# Shaping a nanobody against quercetin 2,3-dioxygenase

This site on quercetin 2,3-dioxygenase poses a mixed chemical problem: a binder must cover aromatic side chains and a proline while satisfying a nearby histidine, an aspartate and exposed loop backbone.

Target: MNYQIFKSESRGGGNHGWLDSKHSYSFANYYDPARIHFGALRVVNDDIITGGMGFGKHPHDNMEIITIPTKGGISHEDSMGTGSVIESGDVQVMSAGTGVFHSEMNAYENQEGHFFQIWIIPNKMNVEPRYQQISVREVAKENELYQVLSPNADDQGVWIHQDAWIFLGNYTEDKQETYKVQKEGNGVFFMVVEGEVEFDGNKLGRRDVIEIKDTNEFSFNVAKDSRLMLIEVPMDI

Starting nanobody: QVQLQESGGGLVQAGGSLRLSCAASGNIYGIGSTGWYRQAPGKEREFVAAIGSSGITFYADSVKGRFTISRDNAKNTVYLQMNSLKPEDTAVYYCASDNNLYWGQGTQVTVSS

Co-folded model of the target and the binder:
Amino acid sequence: MNYQIFKSESRGGGNHGWLDSKHSYSFANYYDPARIHFGALRVVNDDIITGGMGFGKHPHDNMEIITIPTKGGISHEDSMGTGSVIESGDVQVMSAGTGVFHSEMNAYENQEGHFFQIWIIPNKMNVEPRYQQISVREVAKENELYQVLSPNADDQGVWIHQDAWIFLGNYTEDKQETYKVQKEGNGVFFMVVEGEVEFDGNKLGRRDVIEIKDTNEFSFNVAKDSRLMLIEVPMDI
Amino acid sequence: QVQLQESGGGLVQAGGSLRLSCAASGNIYGIGSTGWYRQAPGKEREFVAAIGSSGITFYADSVKGRFTISRDNAKNTVYLQMNSLKPEDTAVYYCASDNNLYWGQGTQVTVSS
Repeated sequence: MNYQIFKSESRGGGNHGWLDSKHSYSFANYYDPARIHFGALRVVNDDIITGGMGFGKHPHDNMEIITIPTKGGISHEDSMGTGSVIESGDVQVMSAGTGVFHSEMNAYENQEGHFFQIWIIPNKMNVEPRYQQISVREVAKENELYQVLSPNADDQGVWIHQDAWIFLGNYTEDKQETYKVQKEGNGVFFMVVEGEVEFDGNKLGRRDVIEIKDTNEFSFNVAKDSRLMLIEVPMDI
Repeated sequence: QVQLQESGGGLVQAGGSLRLSCAASGNIYGIGSTGWYRQAPGKEREFVAAIGSSGITFYADSVKGRFTISRDNAKNTVYLQMNSLKPEDTAVYYCASDNNLYWGQGTQVTVSS
């Protein structure tokens, strides 16, 4: 088992007026040659958008783009004809494929929007663009990890064009957890969204990350009042 | 690392034309949408035009019919042909590639009345 810990302060990014963004990997003006990607995981941005503001129409292609709001909501419109609000408690994916032109605005004039933007490199190029959104209420379980994203259309959660999984967790009590890697050779990006985790004698707090690879499973201790996000991706790309 | 270099900016009279070039170099994973954004003084950066790896093009409403984006894959270069230029087109033009993961330093376009 190989792992590396990244403290929340080590992230790139900054405040750009209406946007406060923290980057786990090189993005925009932030460049670190040691932090380009983790296997197929290319972007994990932790964003805060001022009410009434957001990203005007812009294109994407050949990327699996996931949005997970943690506060407020994001209004999405695209060239596929999709119009939707992604609220806190939703998980949304856009498979850009051959190309999508879309906007992403804070859905509310008078409150901040907080969300994760996650980009995963697809395993198939130039697919037909698609959109999917779920409420985590459909799948959430207290005091255990639950799947919200997988490569399989018949699984719970949303699906994408990559051998990737996303699990969330919300803990109201202390618990020892074990994560089993879904596909041999995959690595896991493990963020403490809120609260505290102990892993291999290391204490991790809010927005701290562990990148874990070369194992089929790993265990950790979760403190009560913690929220977790685990992103499993292929390492060989 | 990926590097983007813009060229072709300058001063032009209203009604004139300019052609911007964006040349990409360095270690490039497959190029996604590549295109142009612009920022005028005191304004937010705005989308202008882009071309995807599939060849699909996108244009902001304000430039449709006047600007044409194209790509030369052999040279890893994207071009923006800007015709019928107006004073409101005055801005710093930035090239961006691979889903806006990489950005150039910008080139000034100034359209005089």

All structures and effects here are predicted, and none is measured. Numbering runs sequentially along each chain rather than by an antibody scheme.

At the start, the binder's S33 (CDR1), S53 (CDR2) and N99 (CDR3) hydrogen-bond to target D61. Its F47 and F58 cover target P59 and F101, and its L101 rests against target F27, R42 and W119. This design is the current lead until a round improves on it.

1. Should Y29H, S53K, F58I and Y59L be adopted, the target is expected to be held far more weakly. Binder S53 hydrogen-bonds to target D61 and N62, and binder F58 covers target P59, G99, V100 and F101, whereas the two tyrosines contribute little contact. The variant cannot be placed reliably, so disruption of these CDR2 contacts is only an inference.

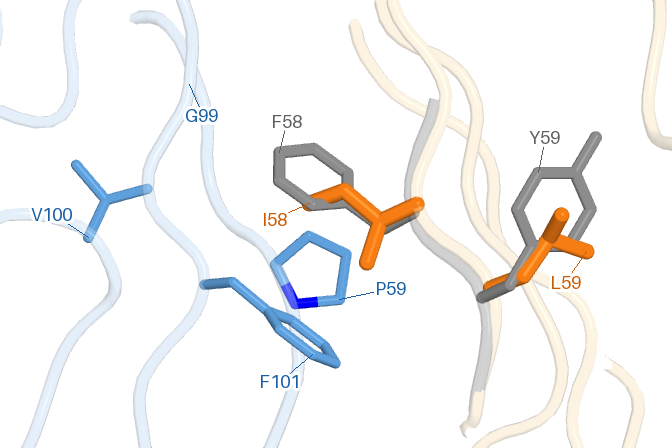
F58I and Y59L, laid onto the earlier pose near target P59 and F101, with old side chains gray, new ones orange and target residues blue. Dashes in these pictures mark polar contacts in a single prediction; some don't hold up in repeat predictions, and the text doesn't count them.

2. The S33T, G52E, L101V variant is modelled to engage the target far less strongly than the current lead. No dependable pose emerges. Glutamate may be repelled by target D61, which binder G52 grazes, and valine may fall short of target F27 and W119.

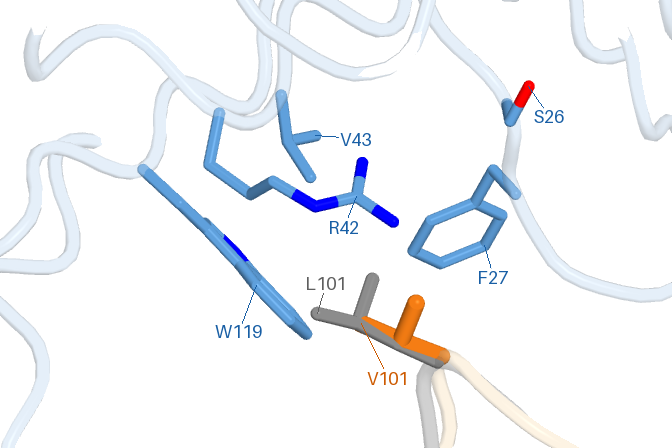
L101V, laid onto the earlier pose near target F27, R42 and W119.

3. Combining G32R, S33H, F58M and Y59I is predicted to reduce affinity sharply. Binder H33 lies against target P59, H60 and D61 but lacks serine's backbone hydrogen bond, and of the phenylalanine's partners, binder M58 keeps only target F101. The new arginine merely brushes the target and the isoleucine makes no lasting contact, so neither seems to compensate.

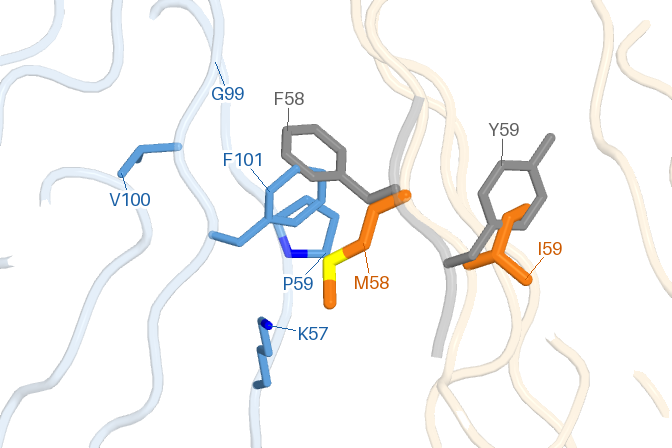
F58M and Y59I beside target P59, V100 and F101.

4. Computed for S33R, N99K and L101W: much weaker binding. The original residues hydrogen-bond to target H60 and D61 and fit against target W119. All three replacements are larger, so crowding is plausible, but the variant's placement is too uncertain to tell.

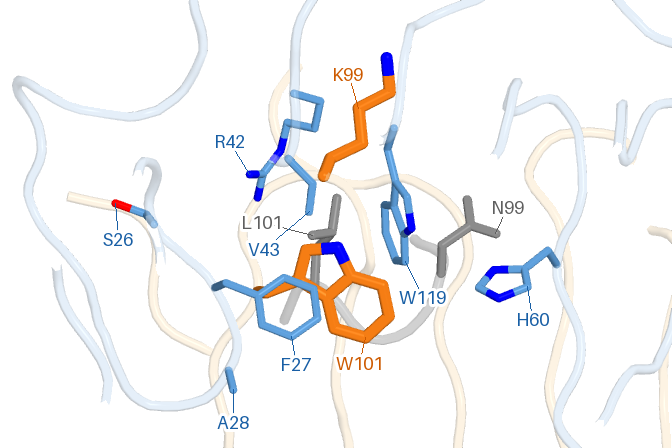
L101W and N99K beside target F27, R42, H60 and W119.

5. S54W, Y59S and L101W may, by prediction, render the binder far less potent at binding. The nanobody shifts: its W101 leaves target R42 and W119 for a patch including H16, L19 and F55, and its W54 leaves target T98 for D61, N62 and M125. Binder S59 makes no stable contact, and the hydrogen bonds from binder S33 and E44 disappear. The large rings apparently find new surface at the expense of the original fit.

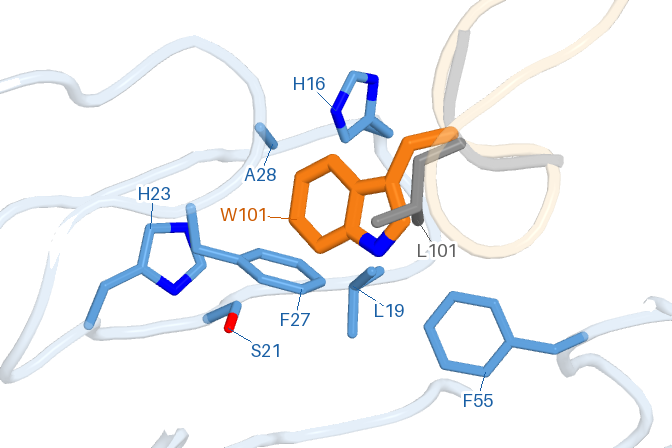
L101W near target H16, L19, F27 and F55, with the old binder laid onto the new pose.

6. With Y29N, S33N and S53K, modelled binding drops steeply. Binder Y29 has no steady partner, while both serines hydrogen-bond to target D61. Longer side chains may disturb those bonds, though there is no trustworthy pose to confirm it.

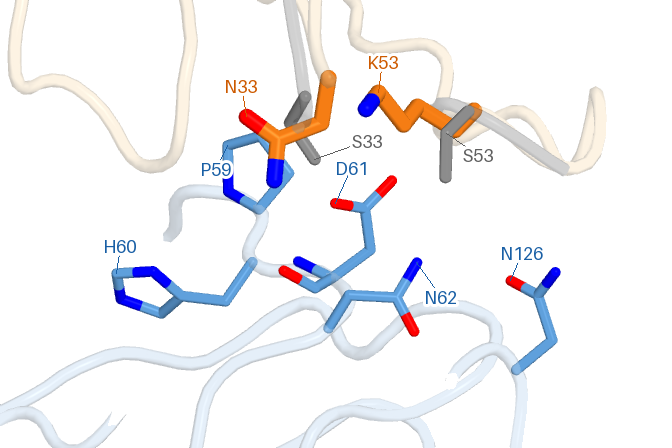
S33N and S53K beside target H60, D61 and N62.

7. Should S53H, F58A and N99D be adopted, the predicted hold on the target becomes far weaker. The new contacts are unresolved. Alanine removes the ring covering target P59 and F101, and aspartate would bring negative charge near target D61, either of which could be costly.

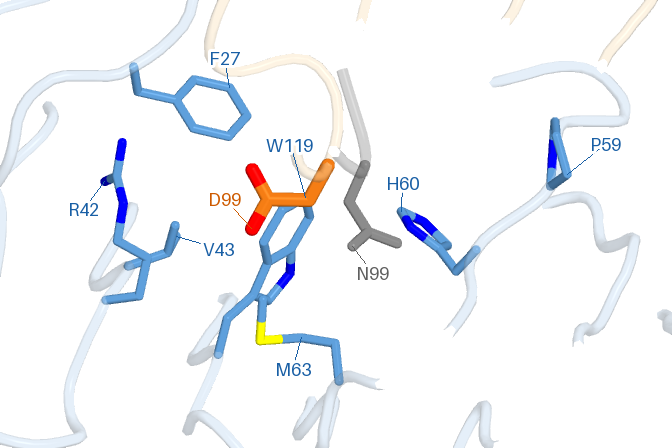
N99D, laid onto the earlier pose near target H60 and W119.

8. The S33T, G52R, Y59F variant is computed to engage the target far less strongly than the current lead. It settles into no convincing pose. Arginine may be too long for the space between binder G52 and target D61, but S33T, shared with round 2, could also contribute.

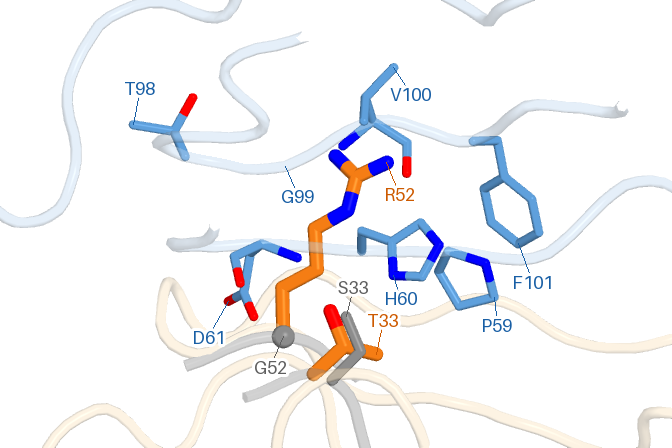
S33T and G52R beside target P59, D61 and T98.

9. Together, S33V, G52N and S53H are predicted to roughly preserve affinity. Binder V33 keeps the backbone bond to target D61 and adds packing against target P59 and H60, while binder N52 hydrogen-bonds to the backbone of target T98. However, binder H53 gives up serine's hydrogen bonds, and binder S54 loses its own. Gains and losses seem to cancel, and the substitutions are not kept.

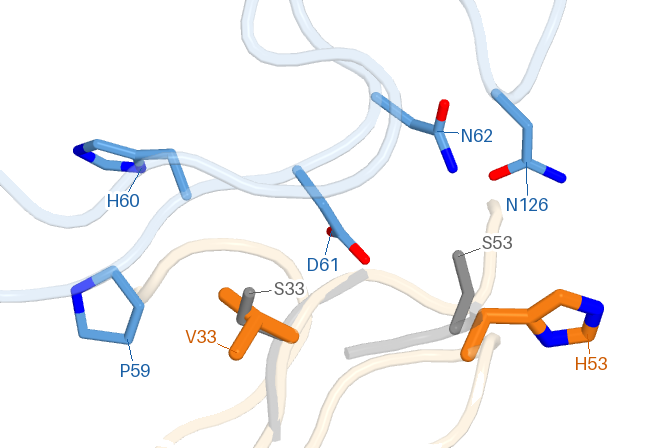
S53H and S33V beside target P59, H60, D61 and N62.

10. Computed for Y29R, N99D and Y102F: far weaker binding. Binder D99 still touches target W119 but loses asparagine's hydrogen bonds to target H60 and the D61 backbone. The other new residues make no persistent contact. A likely cause is that aspartate, unlike asparagine, has no side-chain hydrogen-bond donor.

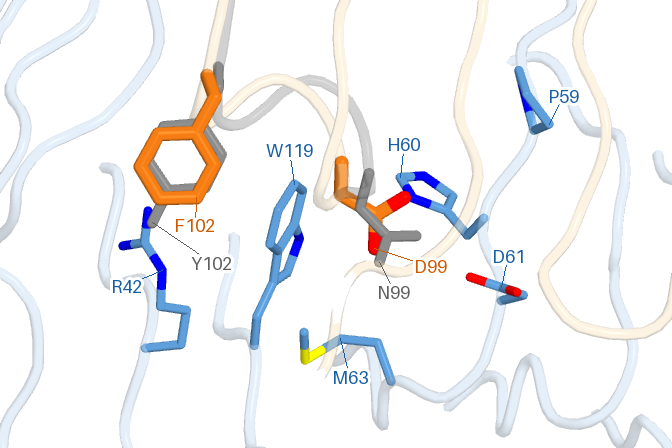
N99D and Y102F beside target R42, H60, D61 and W119.

11. S33K, S54D, F58M and L101M are expected to render the binder much less potent at binding. The variant cannot be positioned with confidence, leaving the cause open. Flexible methionines may fit target F101 and W119 less snugly, and the new charges replace serines that hydrogen-bond to target D61 and T98.

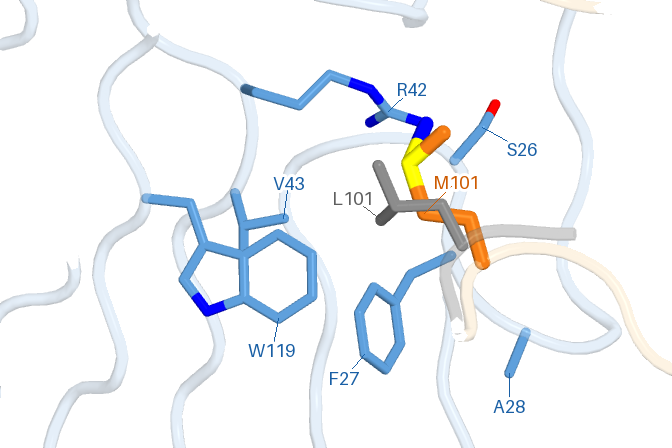
L101M beside target F27, R42 and W119.

12. With I31R, S33A and F58Y, modelled binding rises. Binder A33 keeps the backbone bond to target D61 and adds contact with target P59, so serine's hydroxyl appears dispensable. Binder Y58 keeps a ring on target P59 and F101, while binder R31, like the isoleucine, has no steady partner. Elsewhere, binder L101 gains a backbone hydrogen bond and binder W103 gains packing, both with target A28, although bonds to target H60, N62 and T98 are lost. No single substitution can be credited, and all three enter the current lead.

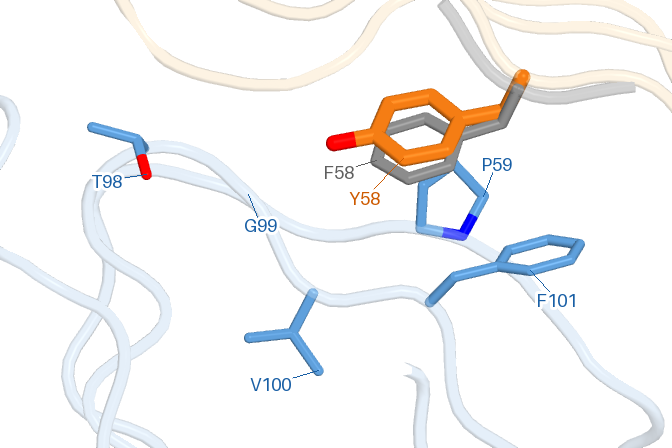
F58Y beside target P59, G99 and F101.

13. Should Y29I, G52A, S53R and S54A be adopted, the target is predicted to be held more tightly. Binder A52 now presses against target D61, and binder R53 keeps the backbone bond to that aspartate while trading serine's side-chain bond for packing against target M125. The binder's I29 and A54 make little or no contact, but its N99 regains the bond to target H60. Closer CDR2 packing may explain the gain, and all four substitutions are carried forward.

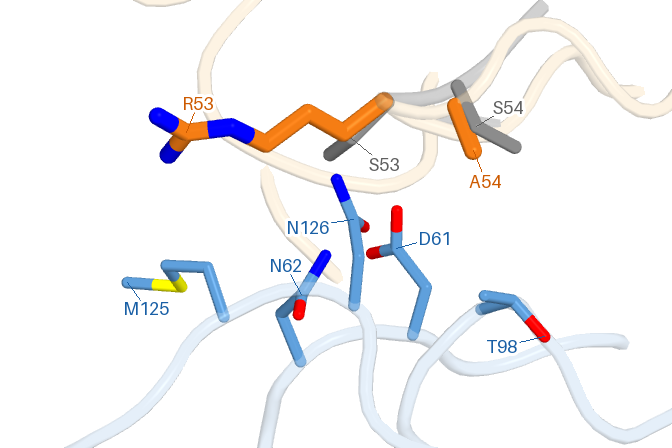
S53R and S54A beside target D61, T98 and M125.

14. The Y58N, L101K, Y102Q variant is modelled to engage the target far less strongly than the current lead. Binder N58 hydrogen-bonds to target K57 but uncovers target P59 and G99. Binder K101 retains only target F27, and binder Q102 just skims target A28. Lysine probably suits the aromatic surface beside the target's positive R42 poorly, though binder N99 also loses hydrogen bonds.

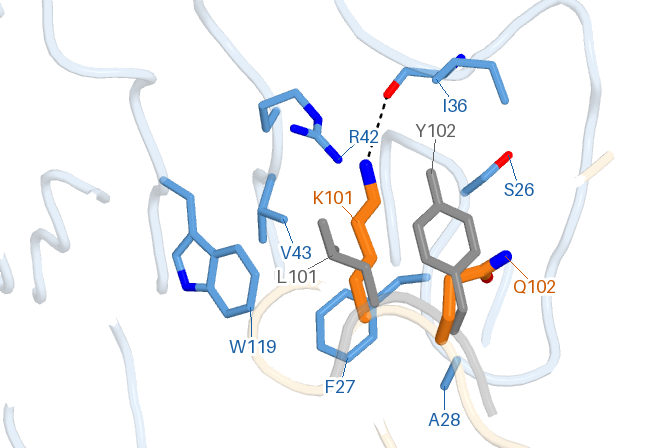
L101K and Y102Q beside target F27, A28, R42 and W119.

15. Combining A50L, A54T, I56T and L101A is predicted to reduce affinity greatly. No reliable pose is available to show why. Leucine may crowd target P59, where binder A50 sits, while I56T and L101A remove nonpolar surface facing target T98 and W119, respectively.

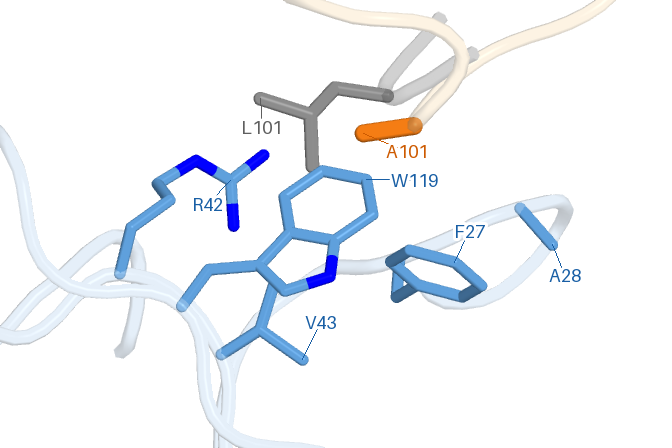
L101A beside target F27, R42 and W119.

16. Computed for G32L, A54G, Y59W and N99V: much weaker binding. Binder V99 cannot form asparagine's side-chain hydrogen bonds and, in a shifted pose, meets target F55, H58 and W119. Binder G54 gains a backbone bond to target D61 as binder A33 loses its own, and the new leucine and tryptophan find no lasting partner. Losing the polar anchor may be what lets the nanobody slide. The current lead stands.

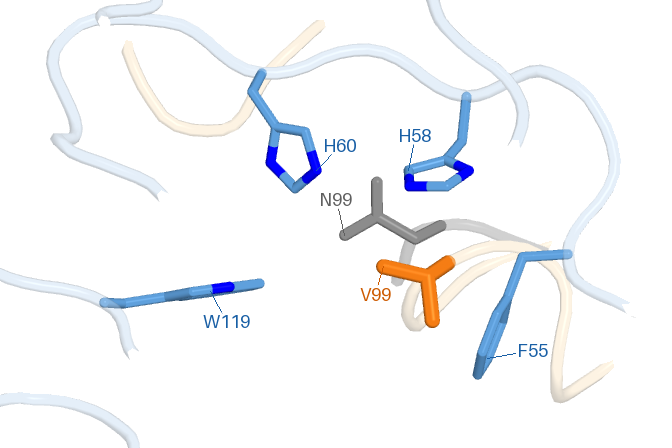
N99V near target F55, H58, H60 and W119, with the old binder laid onto the new pose.

The best design overall comes from round 13 and carries Y29I, I31R, S33A, G52A, S53R, S54A and F58Y. It is predicted to bind far better than the start, with a confidently modelled interface.

Final nanobody: QVQLQESGGGLVQAGGSLRLSCAASGNIIGRGATGWYRQAPGKEREFVAAIARAGITYYADSVKGRFTISRDNAKNTVYLQMNSLKPEDTAVYYCASDNNLYWGQGTQVTVSS

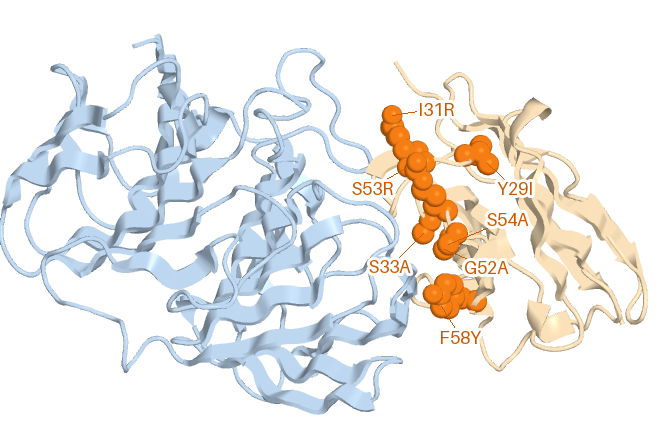
The final complex, with the target pale blue, the binder pale orange and side chains that differ from the start as orange spheres.

Against this target, the predictions favor asparagine at binder position 99 to hydrogen-bond with target H60 and D61, leucine at binder 101 against target F27, R42 and W119, and aromatic rings at binder 47 and 58 over target P59 and F101. Binder positions 33 and 53 hold target D61 through their backbones, and the favored combination there is alanine at 33 and 52 with arginine at 53. Because substitutions always come in groups, these preferences are inferences. On the same evidence, the predictions favor avoiding long or bulky side chains at binder 33, long charged ones at 52, loss of the ring at 58, and replacement of the binder's N99 or L101.